Redesigning a nanobody against a bacterial polyribonucleotide nucleotidyltransferase, one variant at a time

The target is a stretch of polyribonucleotide nucleotidyltransferase, a bacterial enzyme that breaks down RNA. The binder is a nanobody, a single antibody domain that reaches its target mainly through three loops, CDR1, CDR2 and CDR3. Residues are numbered sequentially along each chain shown.

Target sequence: MDFGACVEILPGTEGLLHISQIAEERIANVTDVLKEGDELAVKVIEVDKTGRIRLSRKEVLIAQKAAKS

Starting nanobody: QVQLVESGGGLVQAGGSLRLSCAASRSISSFLVMGWYRQAPGKQRELVADIFSSGHLPYADSVKGRFTIARDNAKNTAYLQMNSLKPEDTAVYYCNADDGDPYSSQLWGQGTQVTVSS

Predicted structure:
Amino acid sequence: MDFGACVEILPGTEGLLHISQIAEERIANVTDVLKEGDELAVKVIEVDKTGRIRLSRKEVLIAQKAAKS
Amino acid sequence: QVQLVESGGGLVQAGGSLRLSCAASRSISSFLVMGWYRQAPGKQRELVADIFSSGHLPYADSVKGRFTIARDNAKNTAYLQMNSLKPEDTAVYYCNADDGDPYSSQLWGQGTQVTVSS
């Protein structure tokens, strides 16, 4: 996926992870950072009125970085 | 700007079939989900089918076994094959595309009318 990934968050339920939300730094390609089948920590940012679940890995990384300092 | 254009709607008798097309003005490879929604007069817009880039294909219960969603990346087009149409399928059908960006709007087409006569 050039611009993001679909992430299974529950059996039969997938959320959307846009490339801008994968890391704090700019990423050229999703596959440089993520591989199919990876387990990754994500945060649900929003569930919109169409039922689309929007995720962020970037926010998790920010929180982890803050907890270590 | 990407635009979505629906086609294939029309008037059909119950038991008939229609195939809806949704053509994008540029490559659809950036969309994590494309889907079809419908809205009948006096009702809320409802999901008909989504096609996730992962291959996950959620359908509304009311259309399972009758409708099939597909996408053709080479033609930048999503399709909804509607079989065994019923009068209750009468609605405006909207194409939707979503790149997953939490700070952008999803894309919607202008809609195509499907009318199923008894």

All structures and outcomes here are computed: the complexes are predicted, then judged at the binding interface, and nothing has been measured.

In the starting pose, CDR1 and CDR2 cover a largely greasy patch. The binder's L32 lies against the target's G4, A5 and L16, V33 against L16 and R52, and F52 against C6, E14 and L16. Next to this patch is a charged one. The binder's D50 forms a salt bridge with the target's R52, and D98 in CDR3 pairs with both R52 and R54, although the target's acidic D48 is also close. N96 and Q106 add hydrogen bonds, while D101 and P102 extend CDR3 towards H18, Q21 and I45. Each variant below changes the best design so far.

Variant 1. L32F alters CDR1 and D50I alters CDR2. Predicted affinity is far lower, and the best design so far stays as it is. The model places this variant without confidence, so there are no new contacts to read. Before the changes, L32 touches G4, A5 and L16, and D50 pairs with R52. A likely factor is that isoleucine has no charge to offer that arginine.

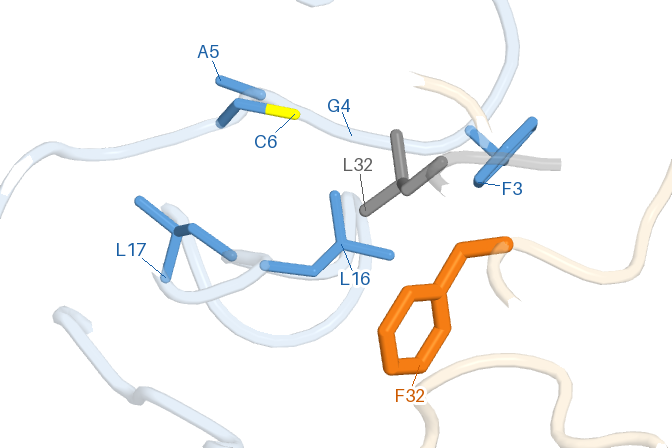
Close-up of L32F near the target's F3, G4, A5 and L16, with the old side chain gray, the new one orange and the target's residues blue. Here and below, any dashes link polar atoms that lie close in one sampled model; some don't hold up in repeat predictions, and the text doesn't count them.

Variant 2. S30N sits in CDR1, while D98P and G100P sit in CDR3. Together they are predicted to be strongly damaging, and none is kept. The predicted pose is again too uncertain to interpret. S30 had rested on F3, D98 had bridged R52 and R54, and G100 had made only slight contact. Losing the negative charge of D98 probably hurts, though the three changes cannot be separated.

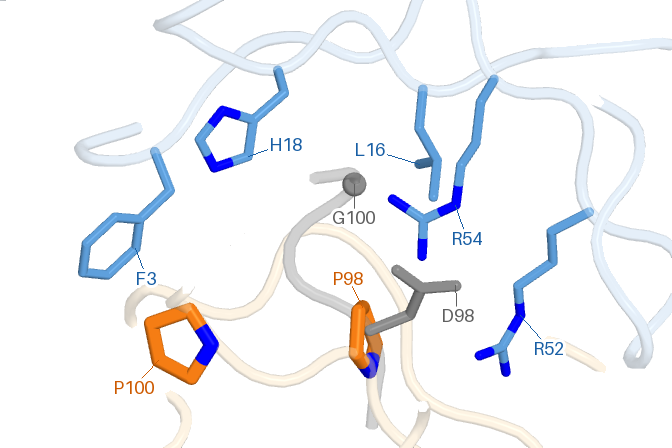
Close-up of D98P and G100P near the target's L16, H18, R52 and R54.

Variant 3. S30V in CDR1, S53N in CDR2 and D101L in CDR3 come together. Predicted binding is improved, so all three are carried forward. V30 still rests on F3 and L101 still rests on H18, while N53 gives up S53's contact with M1 and stays loosely near G4 and C6. Y103 now reaches E46, partly through a backbone hydrogen bond. One plausible reason is that the greasier side chains at 30 and 101 suit their neighbors better, but the credit is shared.

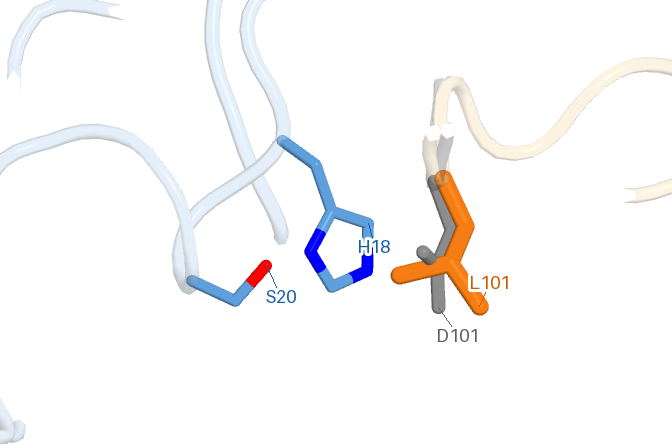
Close-up of D101L near the target's H18 and S20.

Variant 4. L32Y in CDR1 is paired with L101F in CDR3. The pair is expected to reduce affinity sharply, and the best design so far is unchanged. No reliable pose emerges. The leucines being replaced touch G4 and L16 (L32) and H18 (L101). Both replacements are bulky aromatic rings, and the likeliest problem is a lack of room for them, though the model does not show this directly.

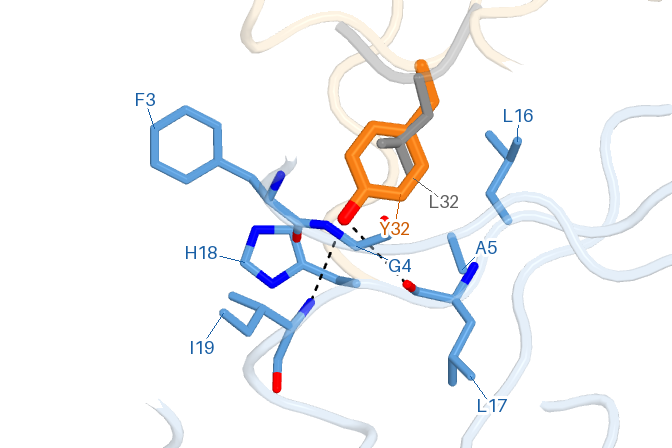
Close-up of L32Y near the target's F3, G4, A5 and L16.

Variant 5. V30K changes CDR1, and P102D and Q106E change CDR3. Predicted binding is greatly reduced, so none is adopted. The pose cannot be trusted in detail. Until now V30 has met F3, P102 has met Q21 and I45, and Q106 has hydrogen-bonded to D48 and T50. Glutamate at 106 would put a negative charge near the target's D48, which may be part of the trouble.

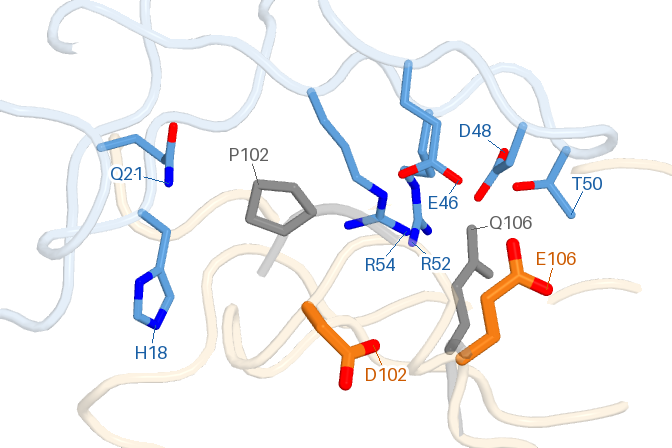
Close-up of P102D and Q106E near the target's Q21, D48 and T50, with the variant laid onto the earlier design's pose.

Variant 6. S29I in CDR1 joins Q106H in CDR3. Predicted binding is essentially unchanged, and the changes are not carried forward. I29 makes firmer contact with F3 than S29 did. H106 keeps the hydrogen bonds to D48 and T50, adds one to R54, and also lies against R52. The contacts do not explain why these additions bring no predicted gain.

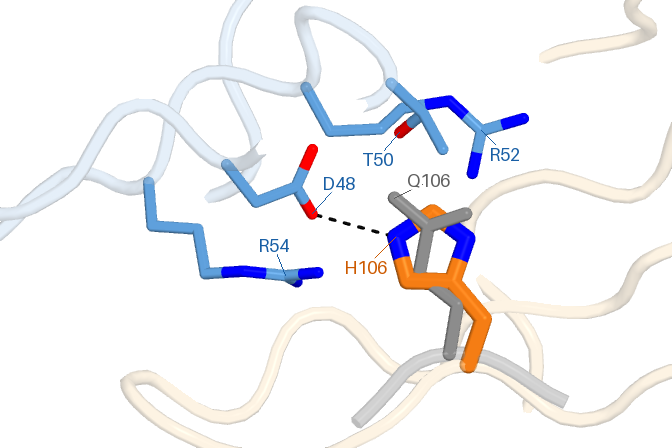
Close-up of Q106H near the target's D48, T50, R52 and R54.

Variant 7. D98Q and L101S both fall in CDR3. Predicted affinity is lower, and the best design so far stands. Q98 keeps contact with L16 and hydrogen-bonds to D48 and R54, but the salt bridges to R52 and R54 are gone. S101 still touches H18, and its backbone now hydrogen-bonds to R54. The new hydrogen bonds probably do not make up for the lost charge at 98.

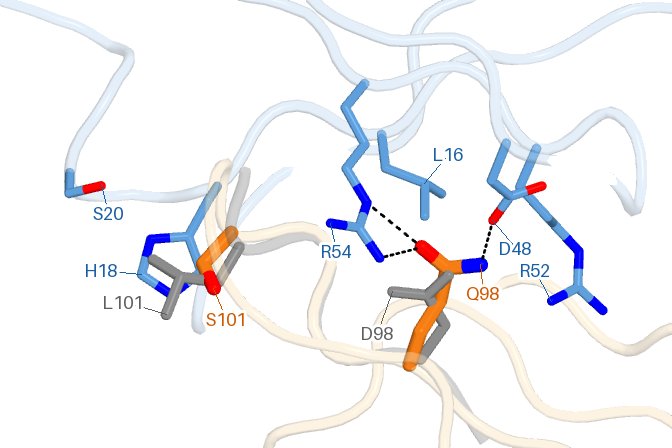
Close-up of D98Q and L101S near the target's L16, H18, D48, R52 and R54.

Variant 8. V30T is in CDR1, with D98K and L101R in CDR3. The trio is predicted to be severely harmful and is dropped. The pose is unreliable. The residues replaced had touched F3 (V30), paired with R52 and R54 (D98) and covered H18 (L101). Lysine at 98 turns an attraction to two arginines into a likely repulsion, a reasonable suspect among the three.

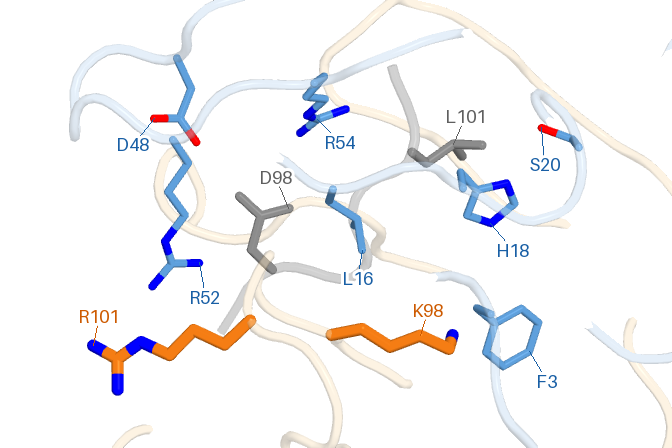
Close-up of D98K and L101R near the target's L16, H18, R52 and R54.

Variant 9. S29T in CDR1 comes with N96P and L101I in CDR3. Predicted binding is reduced, so the design is not updated. T29 stays only loosely near F3, and I101 still rests on H18. P96 loses N96's hydrogen bond to R52. Other losses follow: Y37's hydrogen bond to R52, H56's to the backbone of G12, and D98's salt bridge with R52. Proline's side chain cannot hydrogen-bond, which may weaken the hold on R52.

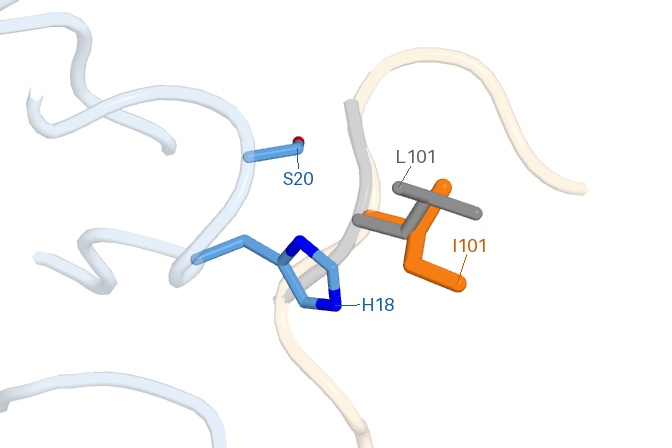
Close-up of L101I near the target's H18 and S20.

Variant 10. V30I in CDR1 is combined with D98Q in CDR3. The combination is expected to reduce affinity by a wide margin, and neither change is kept. No dependable pose comes out. V30 had touched F3, and D98 had held R52 and R54. The missing negative charge at 98 is again a likely contributor, but the contacts do not show why this variant falls further than the other one carrying D98Q.

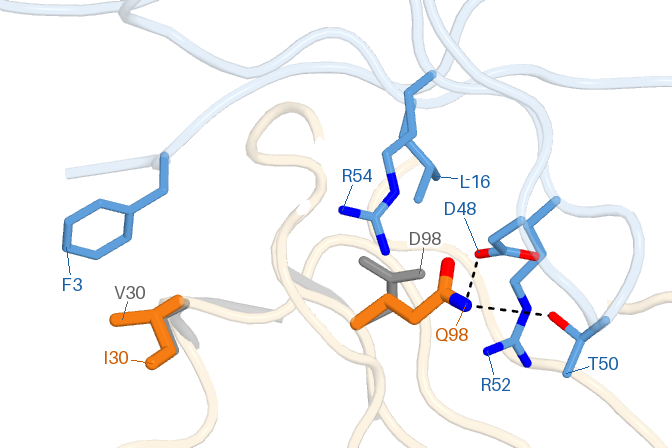
Close-up of V30I and D98Q near the target's F3, L16, R52 and R54.

Variant 11. S29Y alters CDR1 and N53H alters CDR2. Predicted affinity is lower, and the best design so far remains in place. Little moves at the interface: Y29 only grazes M1 and F3, H53 stays loosely near C6 but leaves G4, and S54 gains contact with C6. These contacts give no clear reason for the drop.

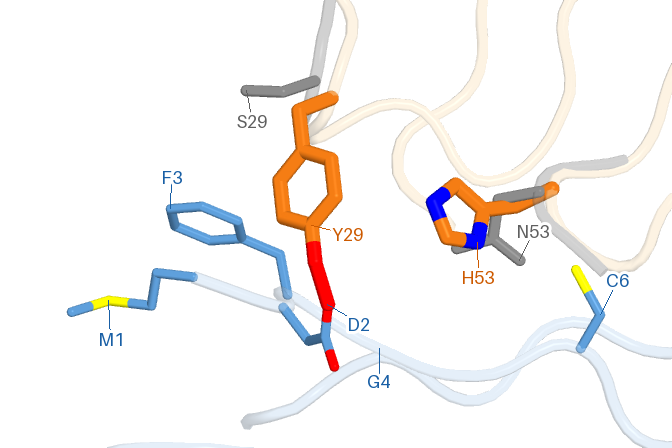
Close-up of S29Y and N53H near the target's M1, F3, G4 and C6.

Variant 12. V33E in CDR1, S54H in CDR2 and N96W in CDR3 arrive together. They are predicted to be highly damaging, and all three are set aside. The pose is not trustworthy. V33 had lain against L16 and R52, S54 had hydrogen-bonded to E14, and N96 had hydrogen-bonded to R52. Tryptophan is far larger than asparagine, so crowding at 96 is one possible cause.

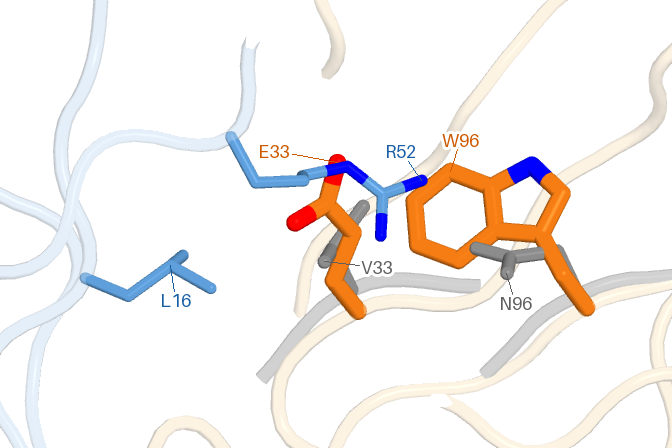
Close-up of V33E and N96W near the target's L16 and R52, with the variant laid onto the earlier design's pose.

Variant 13. S29L changes CDR1 and P102L changes CDR3. The pair is predicted to be advantageous, and both changes join the best design so far. L29 settles against F3, where S29 had made only slight contact. L102 keeps Q21 and I45 and adds R54. Elsewhere, N53 hydrogen-bonds to the backbone of G4, Q106 touches R52, and Y103 trades its packing on E46 for I45. Added greasy surface facing F3 and I45 is a plausible reason, though the two changes are not tested apart.

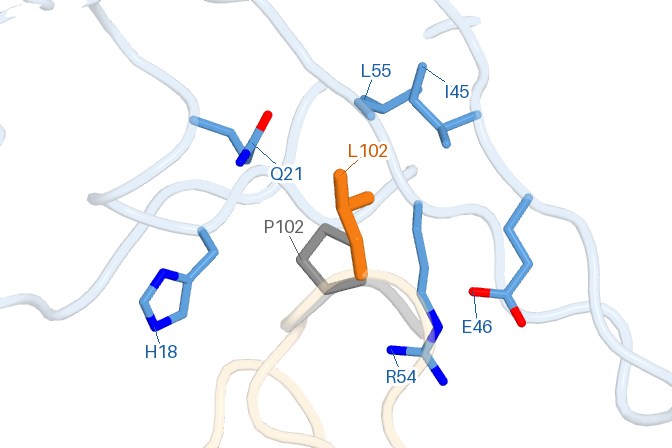
Close-up of P102L near the target's Q21, I45 and R54.

Variant 14. L29Y in CDR1 accompanies N96R in CDR3. Predicted binding is much reduced, so the design keeps L29 and N96. The model offers no pose worth reading. L29 had covered F3, and N96 had hydrogen-bonded to R52. Arginine at 96 brings a positive charge towards the target's own R52, which could well be unfavorable.

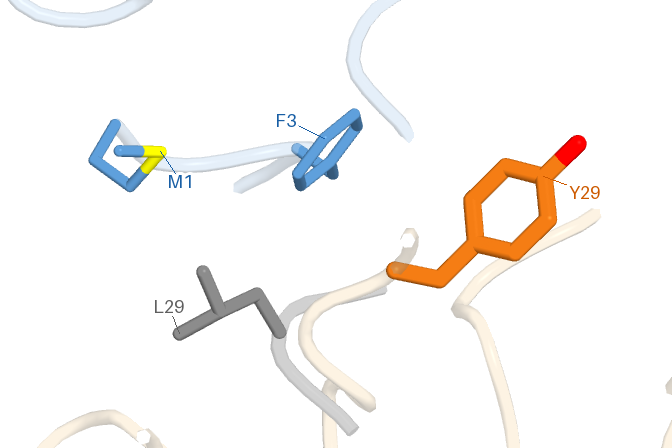
Close-up of L29Y near the target's M1 and F3, with the variant laid onto the earlier design's pose.

Variant 15. L29S is in CDR1, and L101D and Q106E are in CDR3. Predicted affinity is lower, and the changes go no further. S29 slips back to a loose contact near F3. D101 keeps both the contact with H18 and the backbone hydrogen bond to R54. E106 keeps its hydrogen bond to T50 but loses the one to D48, and now sits close to that acid. N53's hydrogen bond to G4 and Y103's contacts with I45 and E46 also disappear. Repulsion between E106 and D48 is a likely part of the cost.

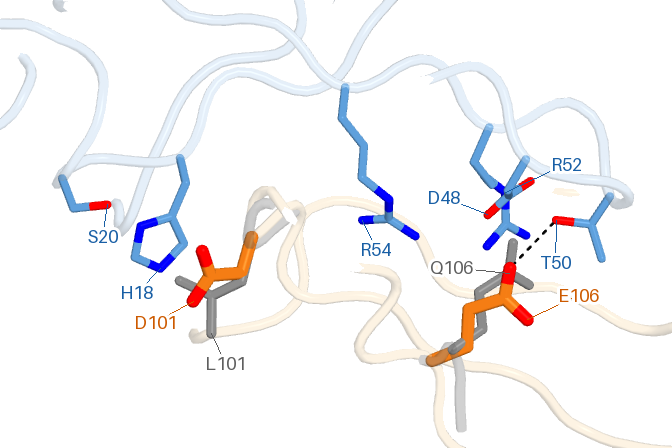
Close-up of L101D and Q106E near the target's H18, D48, T50 and R54.

Variant 16. V33I in CDR1 is tried with D50N in CDR2. The pair is predicted to be harmful, and the best design so far is retained. I33 keeps the contacts with L16 and R52. N50 stays only loosely near R52, without D50's salt bridge, and W108 loses T50. Asparagine is close to aspartate in size but uncharged, so the missing charge is the likeliest reason.

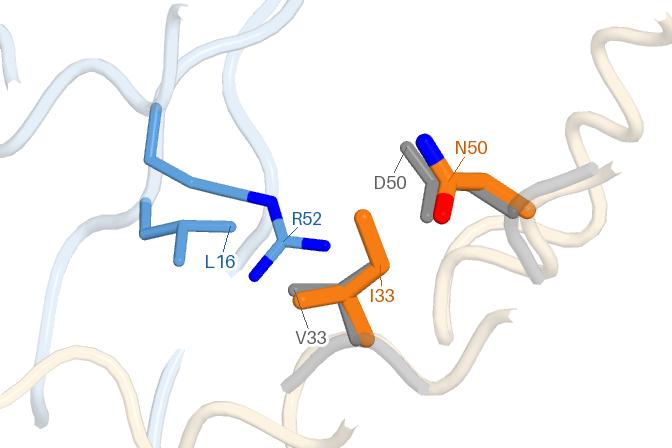
Close-up of V33I and D50N near the target's L16 and R52.

Variant 17. N96R and L102T both change CDR3. Predicted binding is reduced, and neither is accepted. R96 gains a salt bridge with D48 and a hydrogen bond to T50, yet it sits close to R52 and R54, which share its charge. T102 loses L102's packing on Q21, I45 and R54, keeping only a backbone hydrogen bond to R54. Hydrogen bonds from Y37 to R52 and from N53 to G4 are lost too. Crowding positive charges together may outweigh the new bridge.

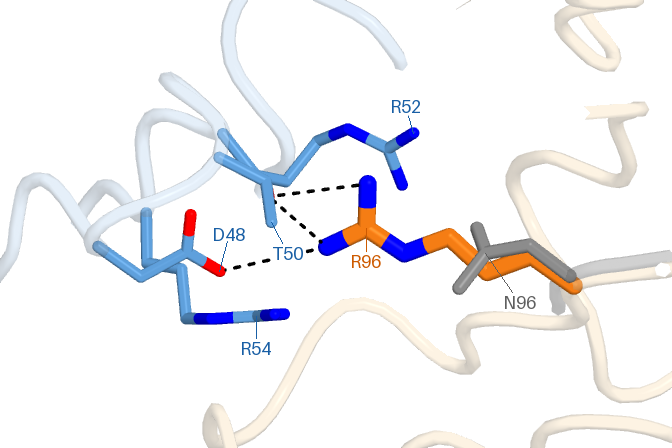
Close-up of N96R near the target's D48, T50, R52 and R54.

Variant 18. L29S in CDR1, with L101D and L102P in CDR3, returns three positions to their starting residues. Predicted affinity is lower, and the leucines stay. S29 has only a loose hold near F3. D101 still touches H18 but loses the backbone hydrogen bond to R54, while P102 keeps the contacts L102 had. N53's hydrogen bond to G4 and Y103's contacts with I45 and E46 go as well. Less greasy surface at 29 and 101 is a plausible cause.

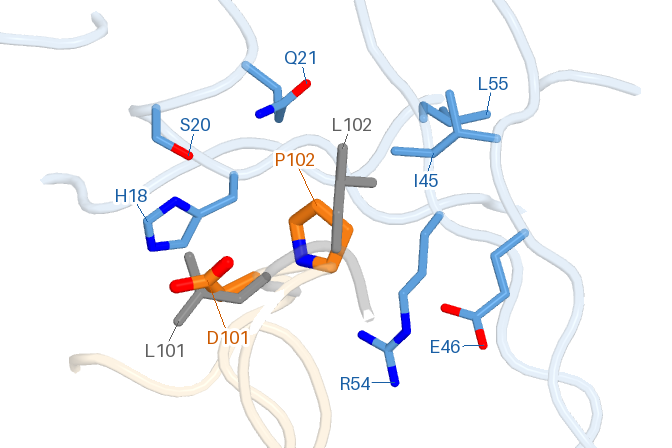
Close-up of L101D and L102P near the target's H18, Q21, I45 and R54.

Variant 19. D99T and S104E both sit in CDR3. Together they are expected to enhance affinity, and both are carried forward. Neither new side chain makes a strong contact: T99 stays loosely near H18, and E104 has no steady partner. Around them, Y37 gains a hydrogen bond to the backbone of T50, S105 gains one to R54, and D98 lies against R52. N53's hydrogen bond to G4, L102's contact with R54 and Y103's with I45 are lost. The contacts do not clearly explain the gain.

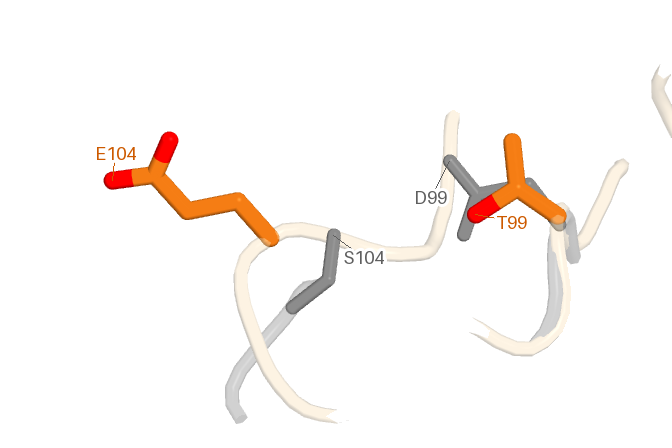
Close-up of D99T and S104E, with no target residue close enough to be drawn.

This last variant is the best design overall, and its predicted binding is far stronger than the starting design's. It carries S29L, S30V, S53N, D99T, D101L, P102L and S104E. Confidence in its predicted interface is moderate, and whether it binds in reality is unknown.

Final nanobody: QVQLVESGGGLVQAGGSLRLSCAASRSILVFLVMGWYRQAPGKQRELVADIFNSGHLPYADSVKGRFTIARDNAKNTAYLQMNSLKPEDTAVYYCNADTGLLYESQLWGQGTQVTVSS

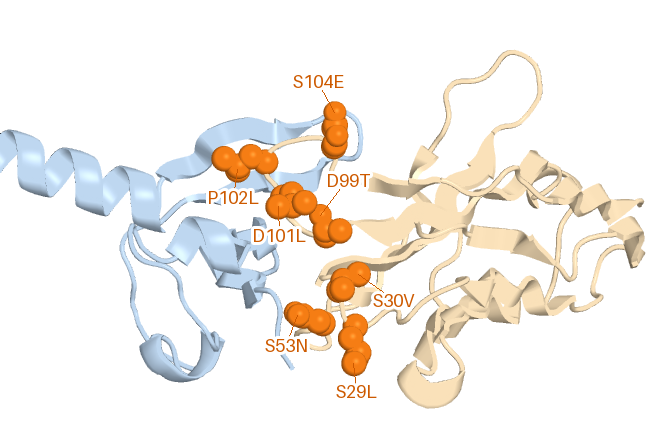
The whole final complex, with the target in pale blue, the binder in pale orange and the side chains that differ from the start as orange spheres.

What this target wants from a binder

The predictions favor a binder that answers two neighboring surfaces. The first is greasy, centered on the target's F3, L16 and I45, with H18 nearby. Here L29, V30, L32, V33, F52, L101 and L102 carry the contact, and medium-sized greasy side chains do best. Aromatic rings at 29, 32 and 101 appear only in variants that lose, though always alongside another change. Isoleucine at 29 looks tolerated.

The second surface is charged, built around R52 and R54. The predictions favor acids at 50 and 98: every variant that removes either one falls, whatever accompanies it. Position 96 seems to want a small, polar asparagine, since proline, tryptophan and arginine all appear in losing variants. The target's D48 sits among these arginines, so position 106 is better served by a neutral polar side chain. Glutamine works, histidine looks tolerated, and glutamate falls both times it is tried, each time in company.

S54 and H56 hold E14 and the backbone of G12, but S54 is changed only once, among other changes, and H56 never, so their importance is inferred from contacts alone. The gain from T99 and E104 is a reminder that positions with little direct contact can still matter in the predictions, even when the reason is unclear.